The target is an effector-associated domain-containing protein from Frankiaceae, or possibly one domain of it. The binding site combines helical surface with adjoining loops, and the binder is a nanobody.

Target: MNLLSDRELAELARVYYQPFSVSQLLQRAGLDSSRQPVISGAYSSAMYWQAVNNYIGDSRDPDLRGRILNLARSDYPANSVFVRGVADAASGR

Starting nanobody: QVQLQESGGGSVQAGGSLKLSCAASGRTLSSYVMGWFRQAPGQDREFVATIYRKGGTLYADSVKGRFTISRDNAKNTGYLQMNSLKPEDTAVYYCAANRGFWLSSTSRVDYWGQGTQVTVSS

Predicted complex (target, then binder):
């Protein structure tokens, strides 16, 4: 499974809701600022994360989901969604 | 060298539906992210919806749940199904395409259509 699940998207959008925090997480995951979403107008954190997930689906980087989840788990080691997400990505779920 | 031509615009009462089409020529749409923008009088063009090459979608919050973007690569055509239309949806709607990964900003659009008028009366 290559895409972030609905549960993973919701939790990422809740925790990384500020544009700077999303951008920094994505940069740590290997997406420099030139490759990150550019969304004009007023957009919600959920919309921004959906754009990221669409990029995962269009990209040829099979590990991007796993890298995002591992970094989120590292930032929030008690977060059950990120902990389970890391396990799911590692097992192909 | 892609040429985009919108069709399907018109006038409709609030609560009604319209389906816009965007026919492409010159090159196939299958290699592009495509989307729709709209512009009301006196306002900047605003993002409406995007469909990515592998079918992922993105919607502006103002249209989510009411509009559905789709594409038919065999017909080289994109679509915007607009349901539950409101007077604030009145605008010229533009089809857009680019080869990049992100089509939610006018600065990233490689090709624009000529626009089709949608008018929603109360």
């Amino acid at each position: 499974m290559n895409l972030l699940s609905d549960r993973e998207l919701a939790e990422l959008a809740r925790v990384y809701y500020q544009p700077f925090s999303v951008s920094q997480l994505l940069q740590r995951a290997g997406l420099d600022s030139s490759r990150q979403p550019v969304i004009s107008g007023a957009y919600s954190s959920a919309m921004y994360w959906q754009a990221v997930n669409n990029y995962i689906g269009d990209s040829r980087d099979p590990d991007l989901r796993g890298r995002i989840l591992n970094l989120a788990r590292s930032d929030y080691p008690a977060n059950s969604v990120f902990v389970r997400g890391v396990a799911d990505a590692a097992s192909g779920r | 060298q892609v040429q985009l031509q919108e069709s399907g615009g018109g006038s409709v009462q609030a609560g009604g539906s319209l389906k816009l089409s965007c026919a492409a020529s010159g090159r196939t749409l299958s290699s592009y992210v495509m989307g729709w923008f709209r512009q009301a009088p006196g306002q900047d063009r605003e993002f409406v919806a995007t469909i990515y090459r592998k079918g992922g979608t993105l919607y502006a919050d103002s249209v989510k749940g009411r509009f559905t973007i789709s594409r038919d690569n065999a017909k080289n055509t994109g679509y915007l199904q607009m349901n539950s239309l409101k007077p604030e949806d009145t605008a010229v709607y533009y089809c857009a395409a680019n080869r990049g990964f992100w089509l939610s900003s006018t600065s990233r659009v490689d090709y624009w259509g000529q626009g089709t008028q949608v008018t929603v009366s109360s």

Residues are numbered sequentially along each chain, without an antibody numbering scheme. All structures and binding effects here are computed, not measured, and may be mistaken. Each round mutates the baseline, the best nanobody so far.

## Round 1: Y52H

Binder Y52, in CDR2, rests against target N54 and D58. If the binder takes on Y52H, its engagement with the target will likely be severely impaired. No reliable pose emerges, suggesting that the smaller, more polar histidine cannot replace tyrosine's broad packing surface.

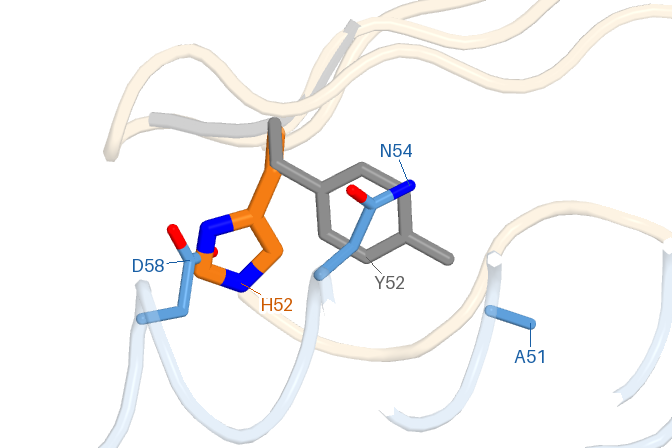
Y52H overlaid on the baseline pose near target A51, N54 and D58, with the old side chain gray, the new orange and target residues blue. Only one of the repeated predictions is pictured each time, with dashes for its possible hydrogen bonds; the description keeps to bonds found in a majority of the models.

## Round 2: L58Q

Binder L58, also in CDR2, packs against target M47, Q50 and A51. The L58Q mutant should bind far less avidly than the baseline. Its placement is uncertain, but a polar amide probably suits this largely nonpolar helical patch poorly.

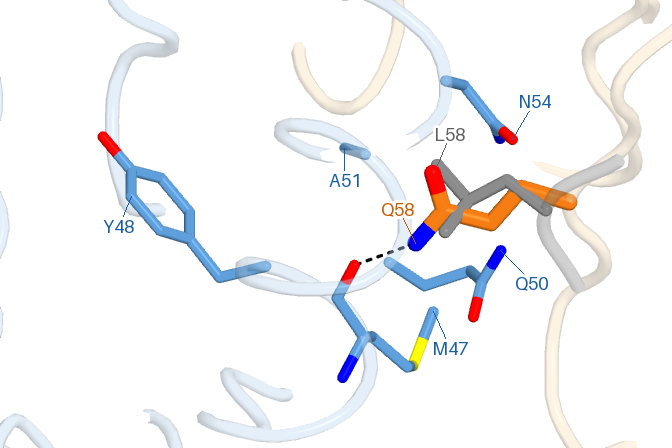
L58Q beside target M47, Q50 and A51.

## Round 3: W102F and S104L

In CDR3, binder W102 hydrogen-bonds to the target's R35 backbone and lies against R35, Q36, P37, A51, V52 and Y55. Binder S104 bonds to the target's V38 backbone and touches I39. After W102F and S104L, the binder is predicted to gain affinity, and both mutations enter the baseline.

Binder F102 keeps most of that packing, while L104 meets target Y43 through packing and a backbone hydrogen bond. Binder R108 also gains a bond to the target's Q36 backbone. Leucine against an aromatic ring plausibly helps, though neither mutation is tested alone.

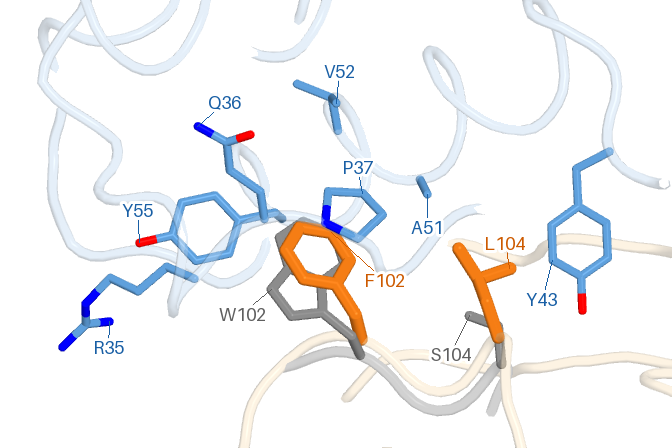
W102F and S104L among target R35, P37, Y43 and Y55.

## Round 4: G56V and L104F

Binder G56 only grazes target N54, while binder L104 sits against target Y43. From what the model says, G56V with L104F likely diminishes binding sharply. No dependable pose results. Branched valine could strain CDR2, or phenylalanine could fit leucine's space badly.

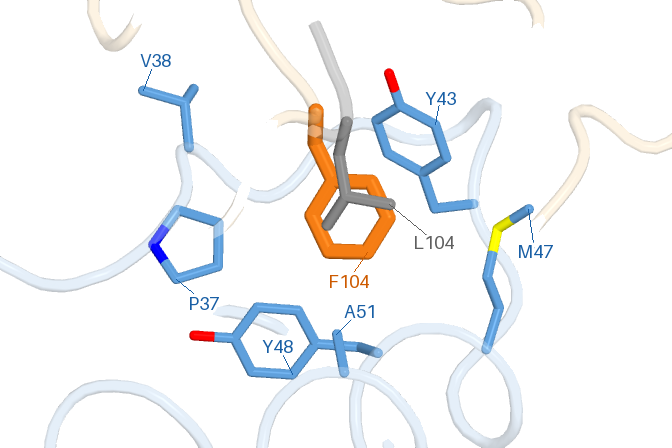
L104F near target V38, Y43 and M47.

## Round 5: G56F, L104G and S107G

The same two positions change, along with binder S107, which brushes target V38. According to the prediction, G56F, L104G and S107G make the binder worse at holding the target. The pose is unresolved. Losing leucine's packing and loosening CDR3 with glycines are possible causes, as is the new ring in CDR2.

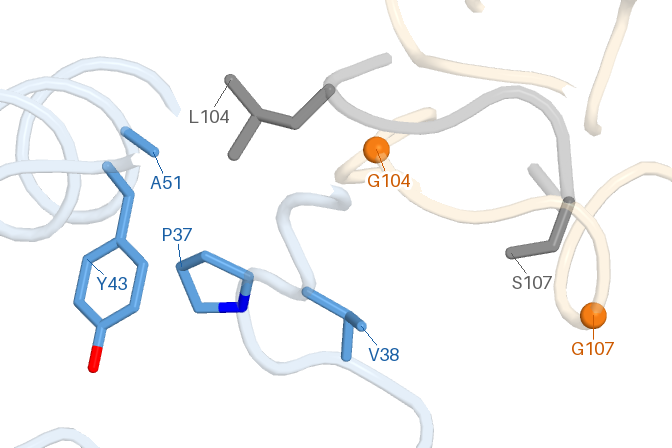
L104G and S107G near target V38 and Y43.

## Round 6: K54R and N98Q

Binder K54 packs on target D58 and bonds to it through the backbone, while binder N98 has no lasting contact. K54R and N98Q, when placed in the baseline, leave predicted binding about where it was, and are not kept.

Binder R54 retains the backbone bond and adds one to the target's G57 backbone, but approaches the positively charged target R60. These effects may cancel. Binder Q98 still makes no steady contact.

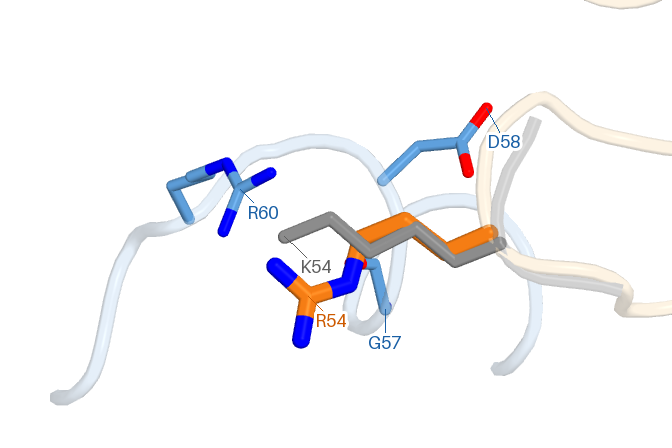
K54R beside target G57, D58 and R60.

## Round 7: L58T and F102Q

Binder L58 covers target M47, Q50 and A51, and binder F102 lies against target R35, Q36, P37, A51 and Y55. With L58T and F102Q, engagement will likely be impaired.

Binder T58 trades its packing for a hydrogen bond to target N54. Binder Q102 bonds to the backbone of target R35, Q36 and V38, while binder R53 loses its backbone bond to target D58. The new bonds may not repay the lost contacts, but the blame cannot be divided between the mutations.

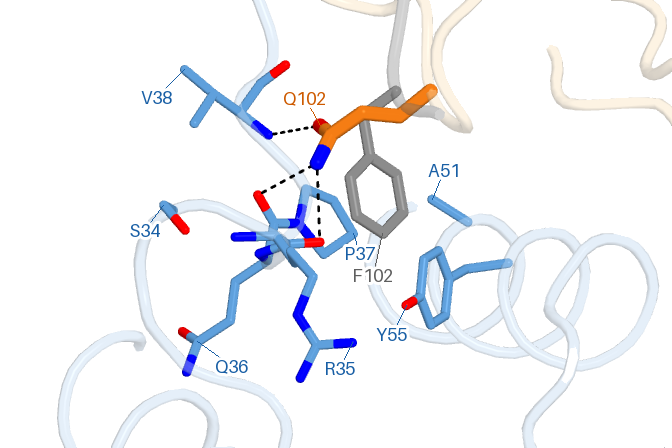
F102Q near target R35, Q36, P37 and V38.

## Round 8: Y52G, R53E and L58W

Binder Y52 and L58 pack along the target helix, and binder R53 forms a salt bridge with target D58. The Y52G, R53E, L58W mutant should bind much less avidly than the baseline. The model finds no trustworthy pose. Removing a ring, putting negative charge beside an aspartate and enlarging leucine could each contribute.

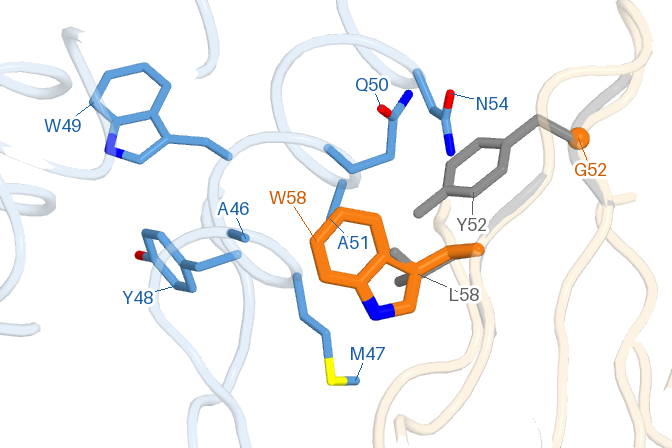
L58W and Y52G overlaid on the baseline pose near target M47, Q50, A51 and N54.

## Round 9: Y52K, L104W and S105V

Binder Y52 contacts target N54 and D58, binder L104 contacts target Y43, and binder S105 skims target V38 and Y43. After Y52K, L104W and S105V, the binder is expected to show a large loss in affinity. Its position is undetermined, but lysine lacks tyrosine's flat face, and tryptophan may be too bulky.

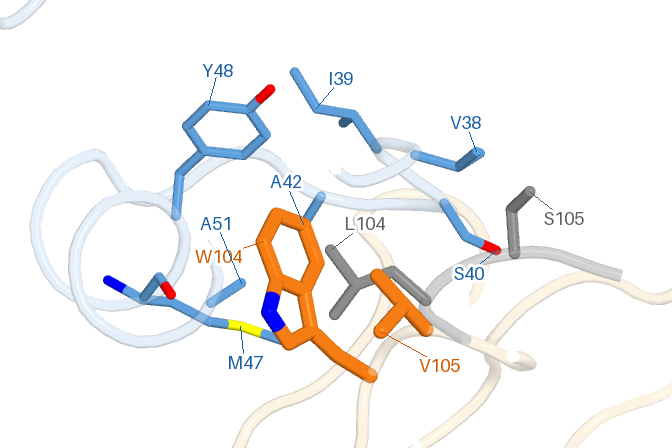
L104W and S105V near target V38, I39 and M47.

## Round 10: K54R, G56R and F101G

Binder K54 contacts target D58, binder G56 grazes target N54, and binder F101 leans on target R35 and Y55. The model says that K54R, G56R and F101G together likely enhance binding, and all three are carried forward.

Binder R54 keeps its backbone bond, R56 packs on target N54, and G101 hardly reaches target Y55. Binder F102 gains packing on target V52, and binder R108 bonds to the target's S33 backbone. Given round 6, the benefit more likely comes from R56's reach or from G101 letting CDR3 settle.

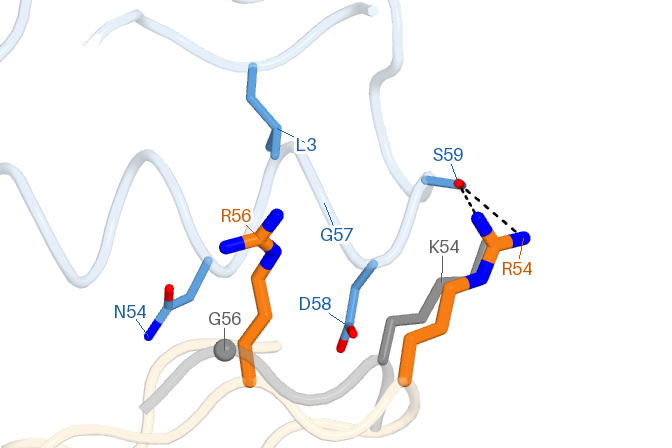
K54R and G56R near target L3, N54 and D58.

## Round 11: S31G and R53P

Binder S31, in CDR1, has no stable contact, whereas binder R53 holds target D58 by hydrogen bonds, packing and a salt bridge. According to the prediction, S31G and R53P weaken the binder's hold.

Binder G31 stays out of contact, P53 keeps only the packing, and neighboring R54 loses its backbone bond to target D58. Proline has no backbone NH and restricts the loop's shape, making it the likelier cause.

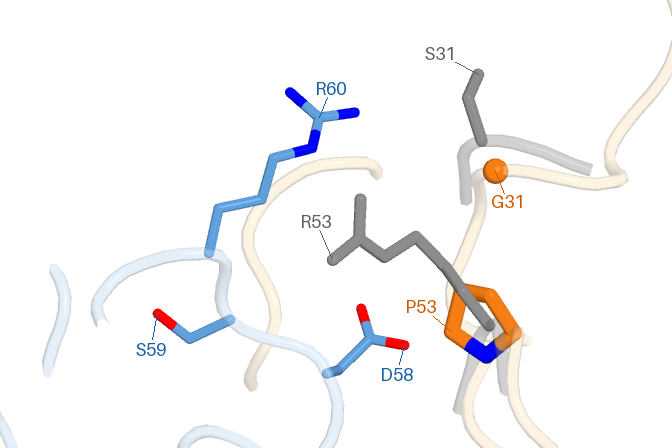
R53P and S31G with target D58, S59 and R60.

## Round 12: V33L

Binder V33, in CDR1, makes only glancing contact with target D58. V33L shifts predicted binding favorably and joins the baseline. Leucine's contact is just as faint, and a few interactions elsewhere disappear, so the contacts do not explain the gain.

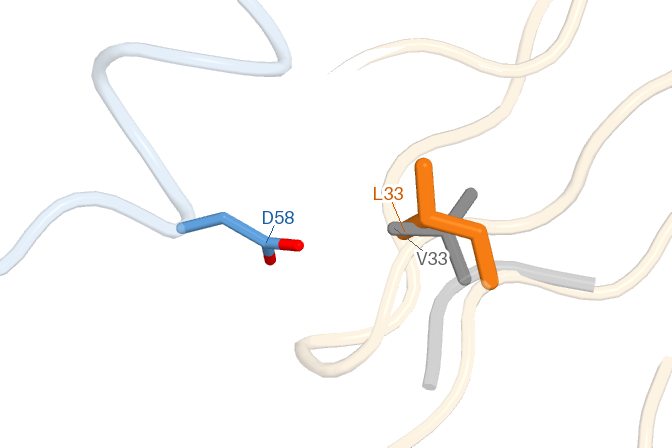
V33L near target D58.

## Round 13: R54K

Binder R54 bonds through its backbone to target D58 and lies near target R60. If the binder takes on R54K, its engagement will likely be preserved, and the baseline keeps arginine. Lysine retains the bond without the close approach of like charges, suggesting that the backbone matters most here.

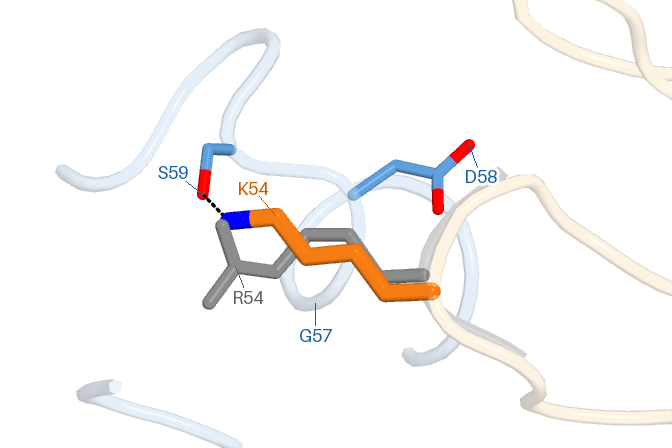
R54K beside target G57, D58 and S59.

## Round 14: R53P and L58F

Binder R53 grips target D58, and binder L58 rests on target M47, Q50 and A51. The R53P, L58F mutant should bind far less avidly than the baseline.

Proline again gives up the salt bridge and backbone bond. Binder F58 covers the same patch as leucine, but the binder's framework residue F47 loses contact with target M47. The drop exceeds that of round 11, so the ring may add crowding, although the baselines differ.

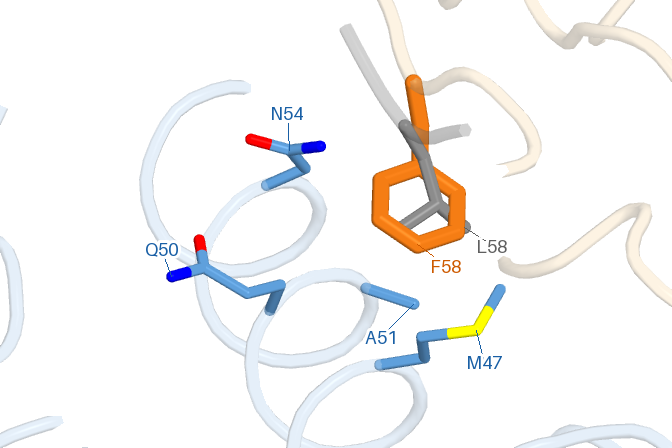
L58F against target M47, Q50 and A51.

## Round 15: T57L and S105Y

Binder T57 makes a backbone hydrogen bond to target N54, and binder S105 touches target V38. After T57L and S105Y, the binder is predicted to lose affinity. Both contacts survive, and binder F47 gains packing on target Y43, leaving the loss unexplained.

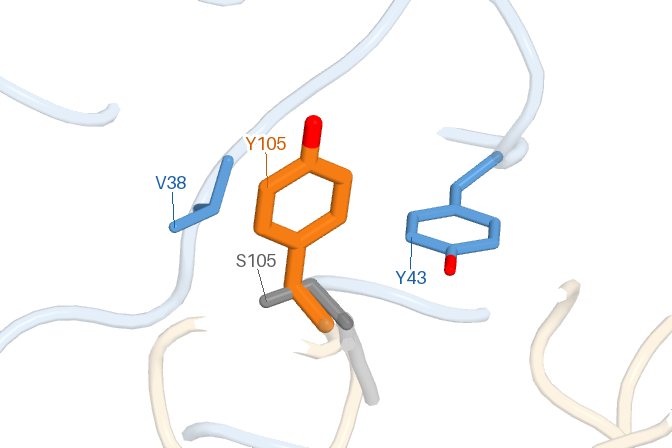
S105Y near target V38 and Y43.

## Round 16: R53K and F102Q

Binder R53 is salt-bridged to target D58, and binder F102 packs broadly against target L31, R35, Q36, P37, A51, V52 and Y55. From what the model says, R53K with F102Q likely enhances binding, and the pair enters the baseline.

Binder K53 loses the salt bridge but keeps its backbone bond and packing. Binder Q102 packs less widely but bonds to the backbone of target R35 and A51, and binder R108 gains contacts with target S33 and S34. Glutamine may suit these available backbone groups. Its different fate in round 7 could reflect the accompanying L58T or the earlier baseline.

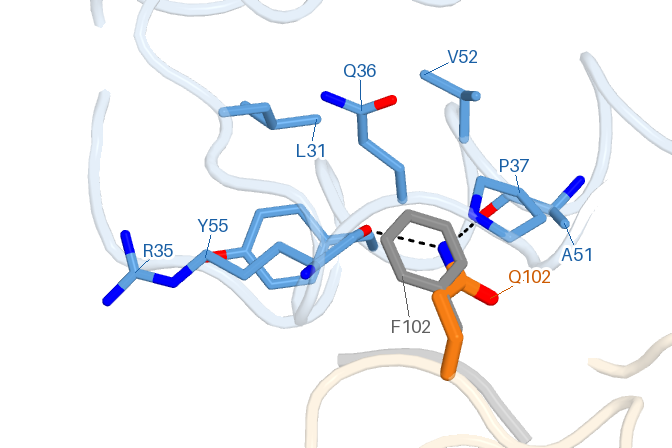
F102Q among target R35, Q36, P37 and A51.

## Round 17: R54Y and G101S

Binder R54 contacts target D58 near R60, while binder G101 brushes target S34 and Y55. According to the prediction, R54Y and G101S make the binder no better or worse at holding the target, and are not adopted.

Binder Y54 keeps the backbone bond and packs on target D58 and R60. Binder S101 touches target R35 and Y55, but binder Q102 loses its bond to target R35, perhaps offsetting those contacts.

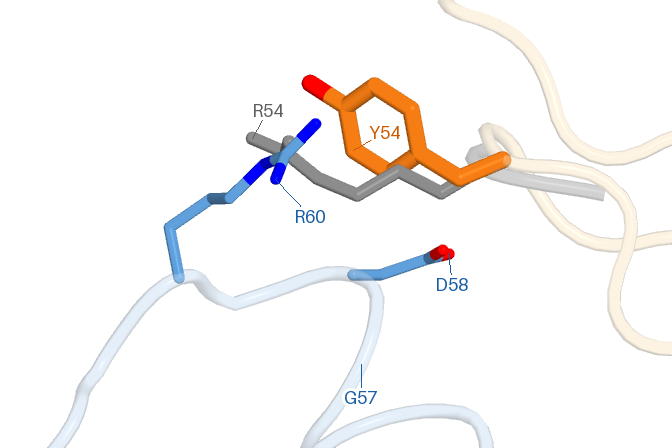
R54Y beside target G57, D58 and R60.

## What the target wants

The best design comes from round 16, carrying V33L, R53K, K54R, G56R, F101G, W102Q and S104L. It is predicted to bind far better than the starting nanobody, with a confidently modelled interface.

Final nanobody: QVQLQESGGGSVQAGGSLKLSCAASGRTLSSYLMGWFRQAPGQDREFVATIYKRGRTLYADSVKGRFTISRDNAKNTGYLQMNSLKPEDTAVYYCAANRGGQLLSTSRVDYWGQGTQVTVSS

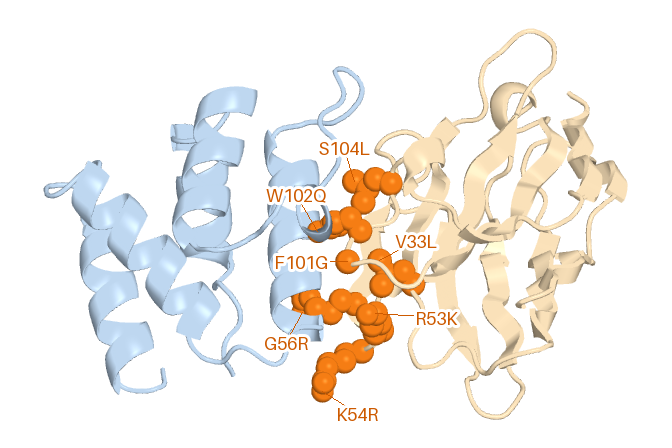
The final complex, with the target pale blue, the binder pale orange and mutated side chains as orange spheres.

In CDR2, the predictions favor tyrosine at binder position 52, against target N54 and D58, and leucine at 58, on target M47, Q50 and A51. Replacing these has the clearest predicted cost. Binder positions 53 and 54 appear to need backbone bonds to target D58, with lysine or arginine at 53 and more freedom at 54. Binder R56 and T57 add bonds to target N54. In CDR1, leucine is favored over valine at 33.

In CDR3, the favored combination has a small residue at 101, glutamine at 102 bonding to the backbone of target R35 and A51, and leucine at 104 against target Y43. Binder S105 and R108 touch target V38, and R108 also bonds to the backbone of target S33, S34 and Q36.

The predictions argue against replacing binder Y52 or putting a polar residue at 58. Proline or glutamate at 53, aromatic rings at 58 or 104, glycine at 104 and larger residues at 105 also look best avoided, though each appears only alongside other mutations.